# A helical minibinder against an RsbRD N-terminal domain protein

## The starting design and its pose

The starting design is a 75-residue minibinder of three helices, modelled against an RsbT co-antagonist protein RsbRD N-terminal domain-containing protein from Chlorobiaceae. All structures and effects on binding described here are inferred by computation, not measured.

The target sequence, which may be one domain of the full protein, is: MTRAWEQIVKENRNVLLERWTSSVVAMLPGGMSHGSLVATAIAEELGVLLDAVADRSMQAAEPIMRITRILAVQDIPPSKSLSILFMLKGMIEALPVECDHPCRDRLEELTLQAFDSYMKHRETIYQIKYDEARRKMHMALRRAEA

The starting binder sequence is: MTKEELQEEIVRLIGQLEDALRKARAEQLRGRIREALSAARDVRDNDDTLQELFEVSAVATVVLDRFAAEMEAEQ

Predicted structure:
Amino acid sequence: MTRAWEQIVKENRNVLLERWTSSVVAMLPGGMSHGSLVATAIAEELGVLLDAVADRSMQAAEPIMRITRILAVQDIPPSKSLSILFMLKGMIEALPVECDHPCRDRLEELTLQAFDSYMKHRETIYQIKYDEARRKMHMALRRAEA
Amino acid sequence: MTKEELQEEIVRLIGQLEDALRKARAEQLRGRIREALSAARDVRDNDDTLQELFEVSAVATVVLDRFAAEMEAEQ
């Protein structure tokens, strides 16, 4: 069953995606290595995620995982990284749409999934950074002992 | 996972991107594979920082997932 808000999102897909992508890309640090490559990947995955928001038969977990990996790598704080769903909520609310409760529940559900995914990526990144720092300290101690 | 394991992952991603480039038909997808492949080769060859290795590995994975989805849809 297609809800009214889902249909309005589908009808306004390109405008929503353009606005959403611009807002999320604006979060990225300036002067990044490979910045255009990162921005392109984000734009594509936001399109996949937007389609999954409006169509529950589509899997949202994969684009959430991919987007949150990119954001976690860019050292964007979790509060900002998860705000991407609140940005979308605000953009949808600017449309002539009803049934806000089911839409709100959907976006909250996806935000919780994004939190879990973001934190898993962050743990992996921190473990590697920690291990690298320990290796550098070990090598420095070996030189001092020689 | 160590920095060396991440560097090894970059090497594996390069091989997968090369294979995807040979198989992909859509020109937009091929362009994205080329860009990811160029970035992956750069970080492999220049002993780049952990930040750059993470960044490129994340993007390469996105591109390869798009390729896999495209190939599945073409069945």

Helix 3 of the binder supplies most of the interface. Toward its beginning, L50 and F54 lie against a largely hydrophobic patch around target I128, and near its middle V59 rests on target L37 and V38. Its far end meets a charged region formed by target E44, E45 and R66, which binder R32 also reaches from helix 2. Both chains have an arginine at position 66, and these lie close together.

Each trial introduces a mutation into the baseline, the best binder so far, and is judged against it.

## Helix 3 and the adjoining face of helix 2

For the V62K variant, the predicted strength of binding shrinks sharply. Binder V62 sits against target E45 and R66, whereas the lysine variant cannot be placed reliably on the target. Although lysine could in principle pair with E45, its length and its charge beside target R66 probably suit this site less well than a compact nonpolar group.

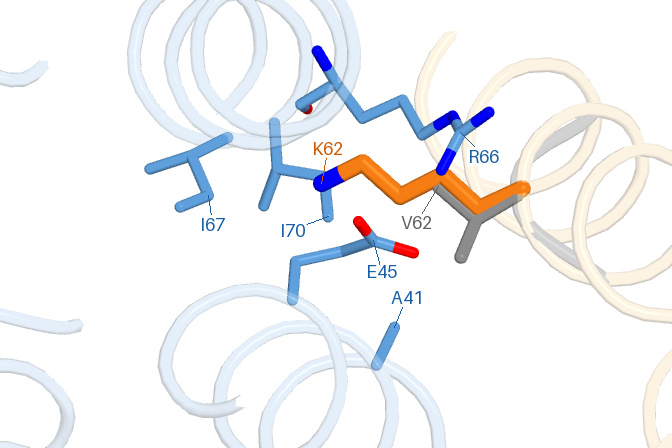
V62K is overlaid on the baseline pose, with the old side chain in gray, the new one in orange, and target residues including E45, R66 and I70 in blue. Throughout, dashed lines are the polar contacts of just the one model drawn; a bond that most other predictions lack is treated as absent in the text.

With R66V applied, binding to the target is presumably much reduced. Binder R66 lies against target E44 and forms salt bridges with E44 and E45, and with valine the model settles on no clear pose. In the starting design, these bridges appear to outweigh repulsion from target R66.

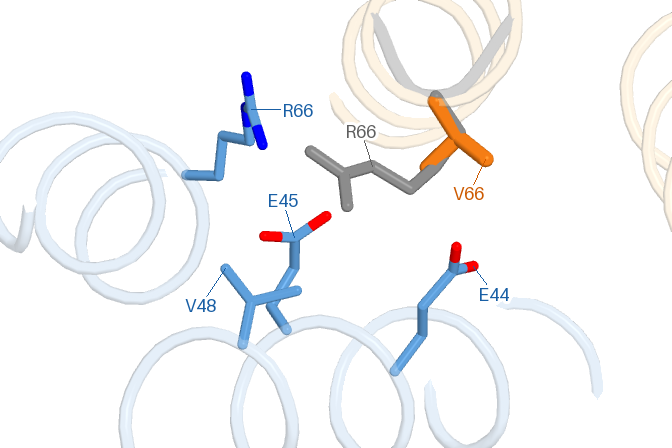
R66V is overlaid on the baseline pose beside target E44, E45, V48 and R66.

F54Y makes predicted binding weaker. Binder F54 nestles against target V73, I125 and I128, while the placement of the tyrosine variant is uncertain. The added hydroxyl may be costly to bury among aliphatic side chains that cannot hydrogen-bond to it.

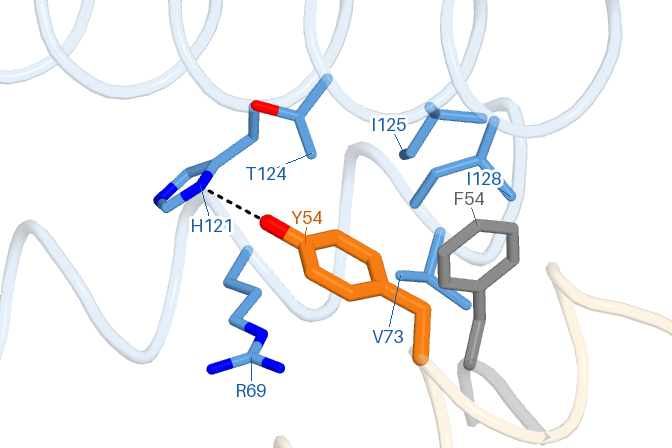
F54Y is shown among target residues including V73, I125 and I128.

Incorporating A39S is expected to reduce affinity greatly. Binder A39, on helix 2, only grazes target H34 and L37, yet the serine variant has no dependable pose. So slight a contact does not explain the result, although serine's polarity and lower helix propensity may contribute.

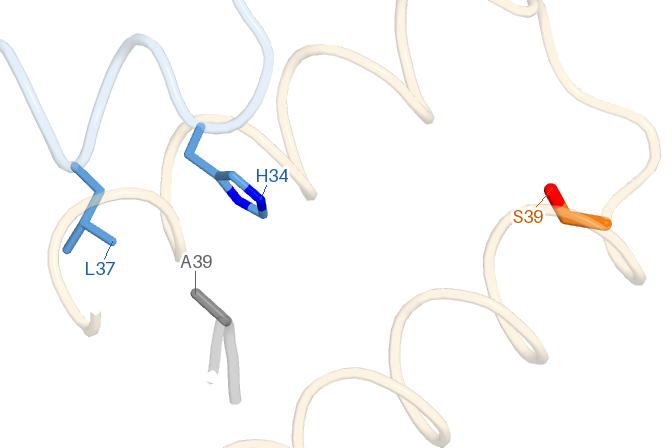
A39S is superimposed on the baseline pose near target H34 and L37.

For the R66Y variant, the computed strength of binding falls steeply. Tyrosine retains bulk but cannot reproduce the arginine's salt bridges with target E44 and E45, and no well-defined complex emerges. Together with the valine result, this suggests that the baseline depends on positive charge here more than on size.

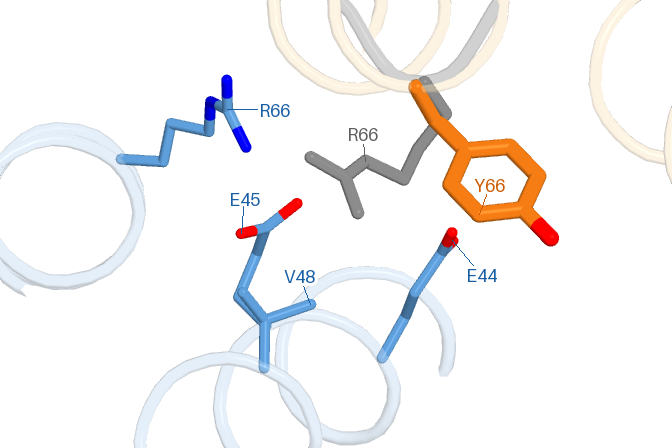
R66Y is superimposed on the baseline pose with target E44, E45, V48 and R66.

With E35G applied, modelled binding is greatly reduced. Binder E35, on helix 2, merely brushes target L37, and the glycine variant finds no settled position. The contacts offer little explanation, but glycine's flexibility may destabilize the helix that also presents binder R32.

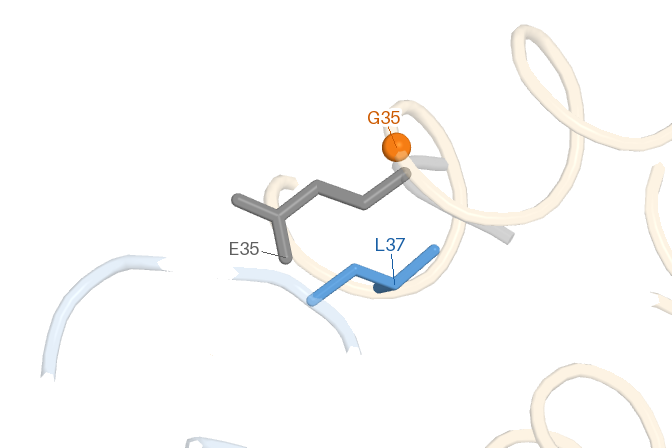
E35G is shown next to target L37.

R66P is predicted to make binding far weaker. The arginine that bridges to target E44 and E45 is again removed, and the pose again becomes uncertain. Proline may also distort helix 3, since it lacks a backbone amide hydrogen, but loss of charge is the feature it shares with valine and tyrosine.

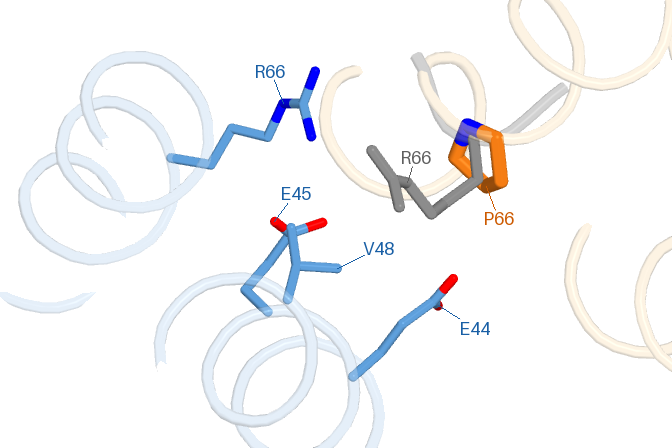
R66P is placed on the baseline pose near target E44, E45, V48 and R66.

Incorporating A39T lowers the expected affinity by a wide margin. Alanine's faint contact with target H34 and L37 gives way to a complex that cannot be modelled with confidence. Threonine, like serine, adds a hydroxyl and favors a helix less than alanine does, so either property could underlie both results.

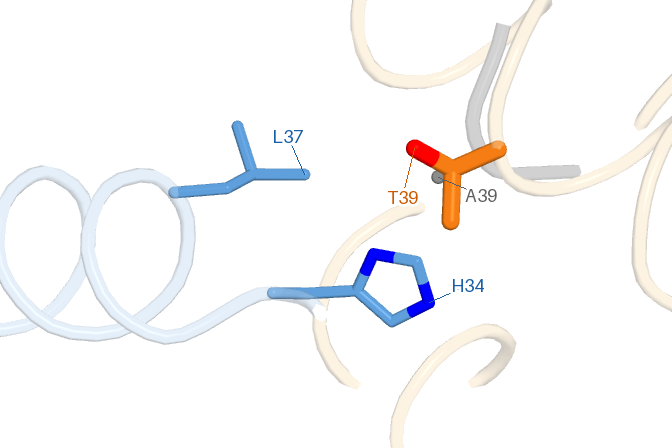
A39T is shown with target H34 and L37.

For the R32D variant, the predicted strength of binding drops markedly. Binder R32 rests on target T40 and forms a salt bridge with target E44, whereas the aspartate variant lacks a reliable pose. A short, negative side chain would likely turn attraction to this acidic surface into repulsion.

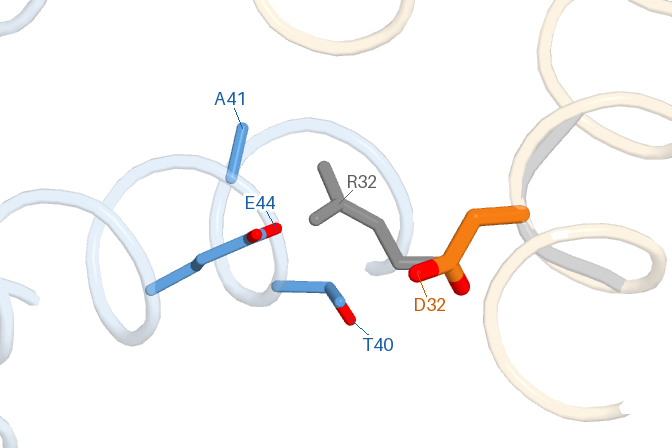
R32D is overlaid on the baseline pose beside target T40, A41 and E44.

With E55A applied, binding is presumably far weaker. Binder E55, on helix 3, leans on target V73, and the alanine variant has no clear placement. Glutamate's methylene groups can provide nonpolar packing, which alanine may be too short to supply. The starting design remains the baseline.

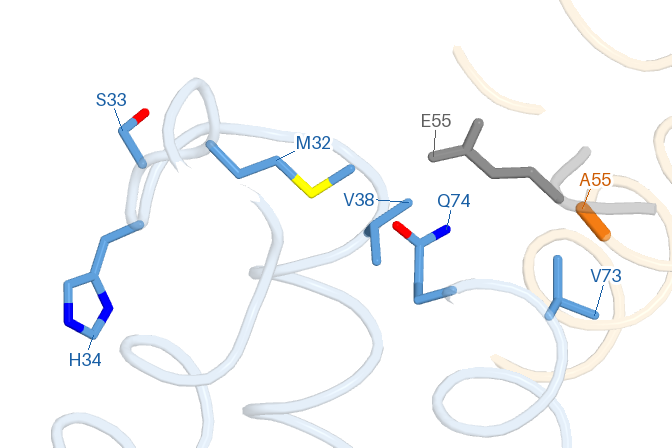
E55A is shown among target residues including M32, H34 and V73.

## The charged region around target E44, E45 and R66

E35R makes predicted binding far stronger, and the variant becomes the baseline. Where glutamate only skims target L37, binder R35 forms a salt bridge with target E44. Reversing the charge plausibly matches helix 2 to the acidic surface opposite.

Neighboring contacts shift as well. Binder R32 gains a salt bridge with target E45, and binder E55 and A58 gain packing against target M32 and V73, respectively. Binder L50 loses its contact with target K129, while binder R66 gives up both its packing and its salt bridge with target E44. Pairing with that glutamate now falls to helix 2.

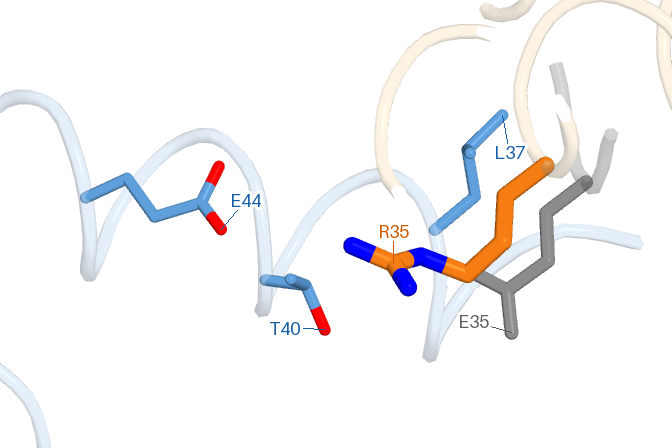
E35R is shown with target L37, T40 and E44.

Incorporating R66V into the E35R baseline is expected to boost affinity, and the mutation is carried forward. Here binder R66 still bridges to target E45, but it also presses against the like-charged target R66. Valine keeps the packing against that arginine without the charge, and binder A39 settles onto target L37.

The same mutation is strongly disfavored in the starting design. A reasonable inference is that binder R66 is needed until R32 and R35 together engage the target glutamates, after which relief of repulsion is worth more than the remaining bridge. A substitution's value can thus depend on what its neighbors already provide.

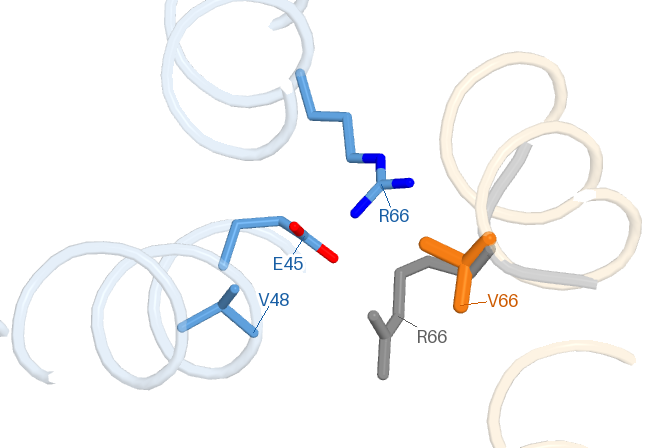
R66V is shown beside target E45, V48 and R66.

## The binder's N-terminus

For the M1W variant, the modelled strength of binding shrinks greatly. Binder M1, in the loop preceding helix 1, lies against target I128, and with tryptophan no convincing pose is found. The large, rigid indole may not fit where a flexible methionine can adapt.

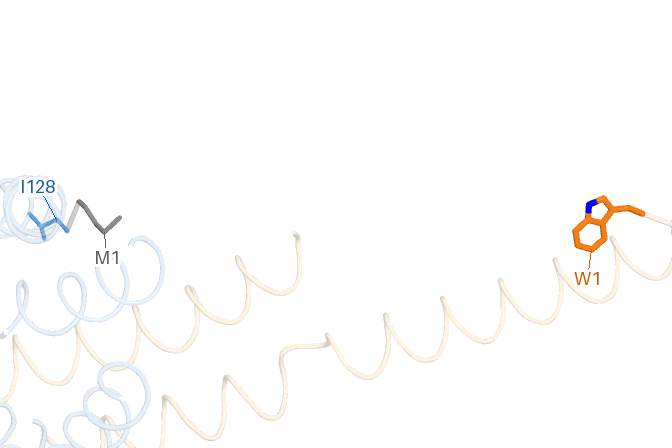
M1W is superimposed on the baseline pose next to target I128.

With K3H applied, binding is presumably maintained at about the same level. At this helix 1 position, lysine and histidine alike make only glancing contact with target E132, consistent with a side chain that contributes little. The baseline keeps K3.

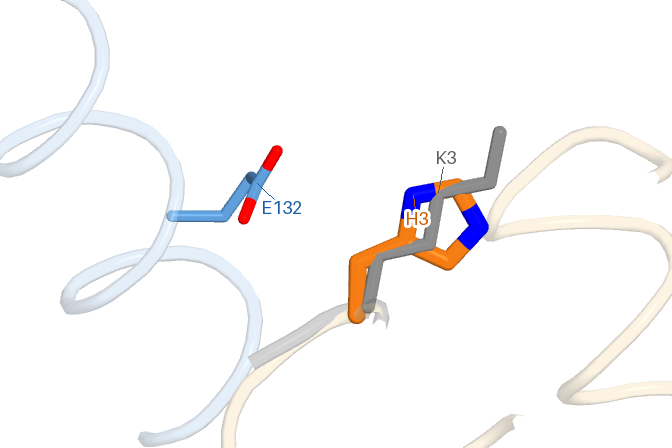
K3H is shown near target E132.

## The body of helix 3 and the helix 2 flank

S57A makes essentially no difference to predicted binding and is not retained. Although binder S57 hydrogen-bonds to target R69 in the starting design, it has no persistent target contact in the present baseline, and neither does alanine. Elsewhere, binder Q51 gains a hydrogen bond to target K129 and binder V62 gains packing against target R69, while binder A39 loses its packing on target L37. These shifts appear to have little net effect.

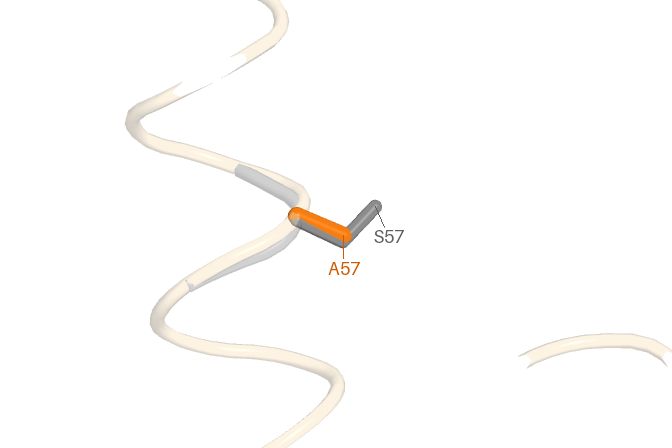
S57A is shown with no target residue near enough to be drawn.

Incorporating F54M is predicted to raise affinity, and the mutation joins E35R/R66V in the baseline. Binder F54 contacts target V73, I125, I128 and K129, and methionine preserves all of these except V73. That target valine is now met by binder E55 and no longer by binder A58. Given the poorer result with tyrosine in the starting design, the patch seems to favor a nonpolar side chain, and a flexible one may fit it better than a ring.

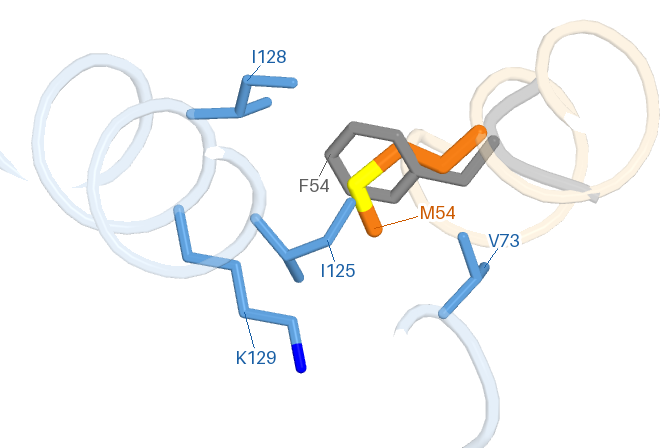
F54M is shown against target V73, I125, I128 and K129.

For the R32S variant, the computed strength of binding declines sharply, and the baseline stands. Binder R32 lies along target E44 and forms salt bridges with E44 and E45, whereas the serine variant has no well-supported pose. Because neutral serine is disfavored as well as aspartate, loss of the long cationic side chain seems damaging even without added repulsion, and binder R35 apparently cannot compensate.

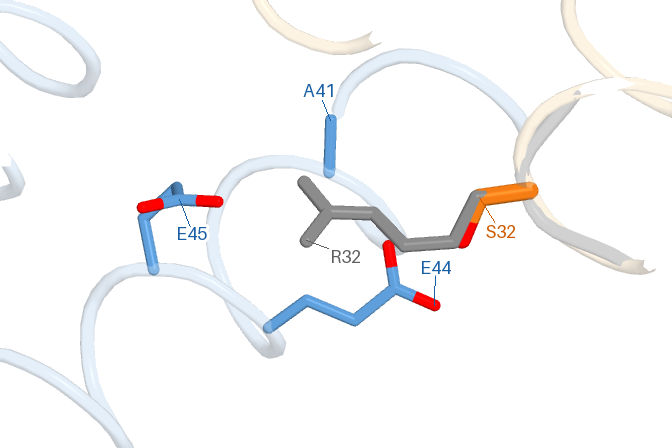
R32S is overlaid on the baseline pose with target A41, E44 and E45.

## The interface as a whole

The best design overall is E35R/F54M/R66V, which has a confidently modelled interface and is predicted to bind far better than the starting design.

Its sequence is: MTKEELQEEIVRLIGQLEDALRKARAEQLRGRIRRALSAARDVRDNDDTLQELMEVSAVATVVLDVFAAEMEAEQ

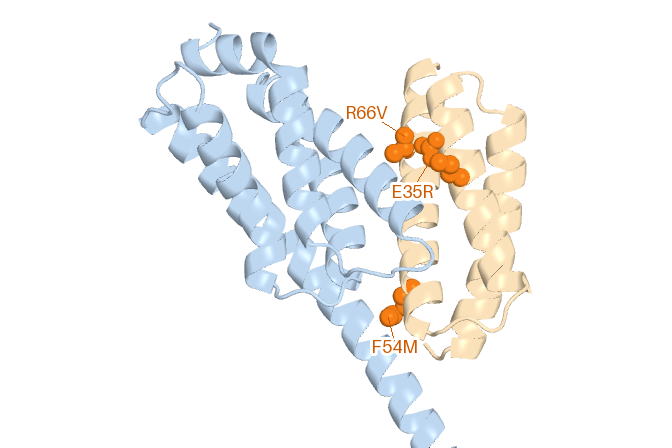
The final complex is shown with the target in pale blue, the binder in pale orange, and the side chains changed by E35R/F54M/R66V as orange spheres.

The predictions favor a binder that meets target E44 and E45 with long, positive side chains, here arginines at positions 32 and 35. Beside target R66, they favor compact nonpolar residues at binder positions 62 and 66, with binder D65 supplying a salt bridge. The preference for valine at 66 is conditional, since without R35 every tested replacement of that arginine is strongly disfavored.

At the patch around target I125 and I128, the predictions favor flexible hydrophobic side chains, with methionine preferred at binder positions 54 and 1. They also favor keeping binder E55 against target V73 and a small alanine at position 39 against target L37. Binder L50, Q51, E52, V56 and V59 contribute further modelled contacts but, like D65, are untested, while positions 3 and 57 tolerate the substitutions tried.

The binder changes to avoid, on the same computed evidence, are loss of the arginine at 32, glycine at 35, hydroxyl-bearing residues at 39 or 54, truncation to alanine at 55, lysine at 62 and tryptophan at the N-terminus.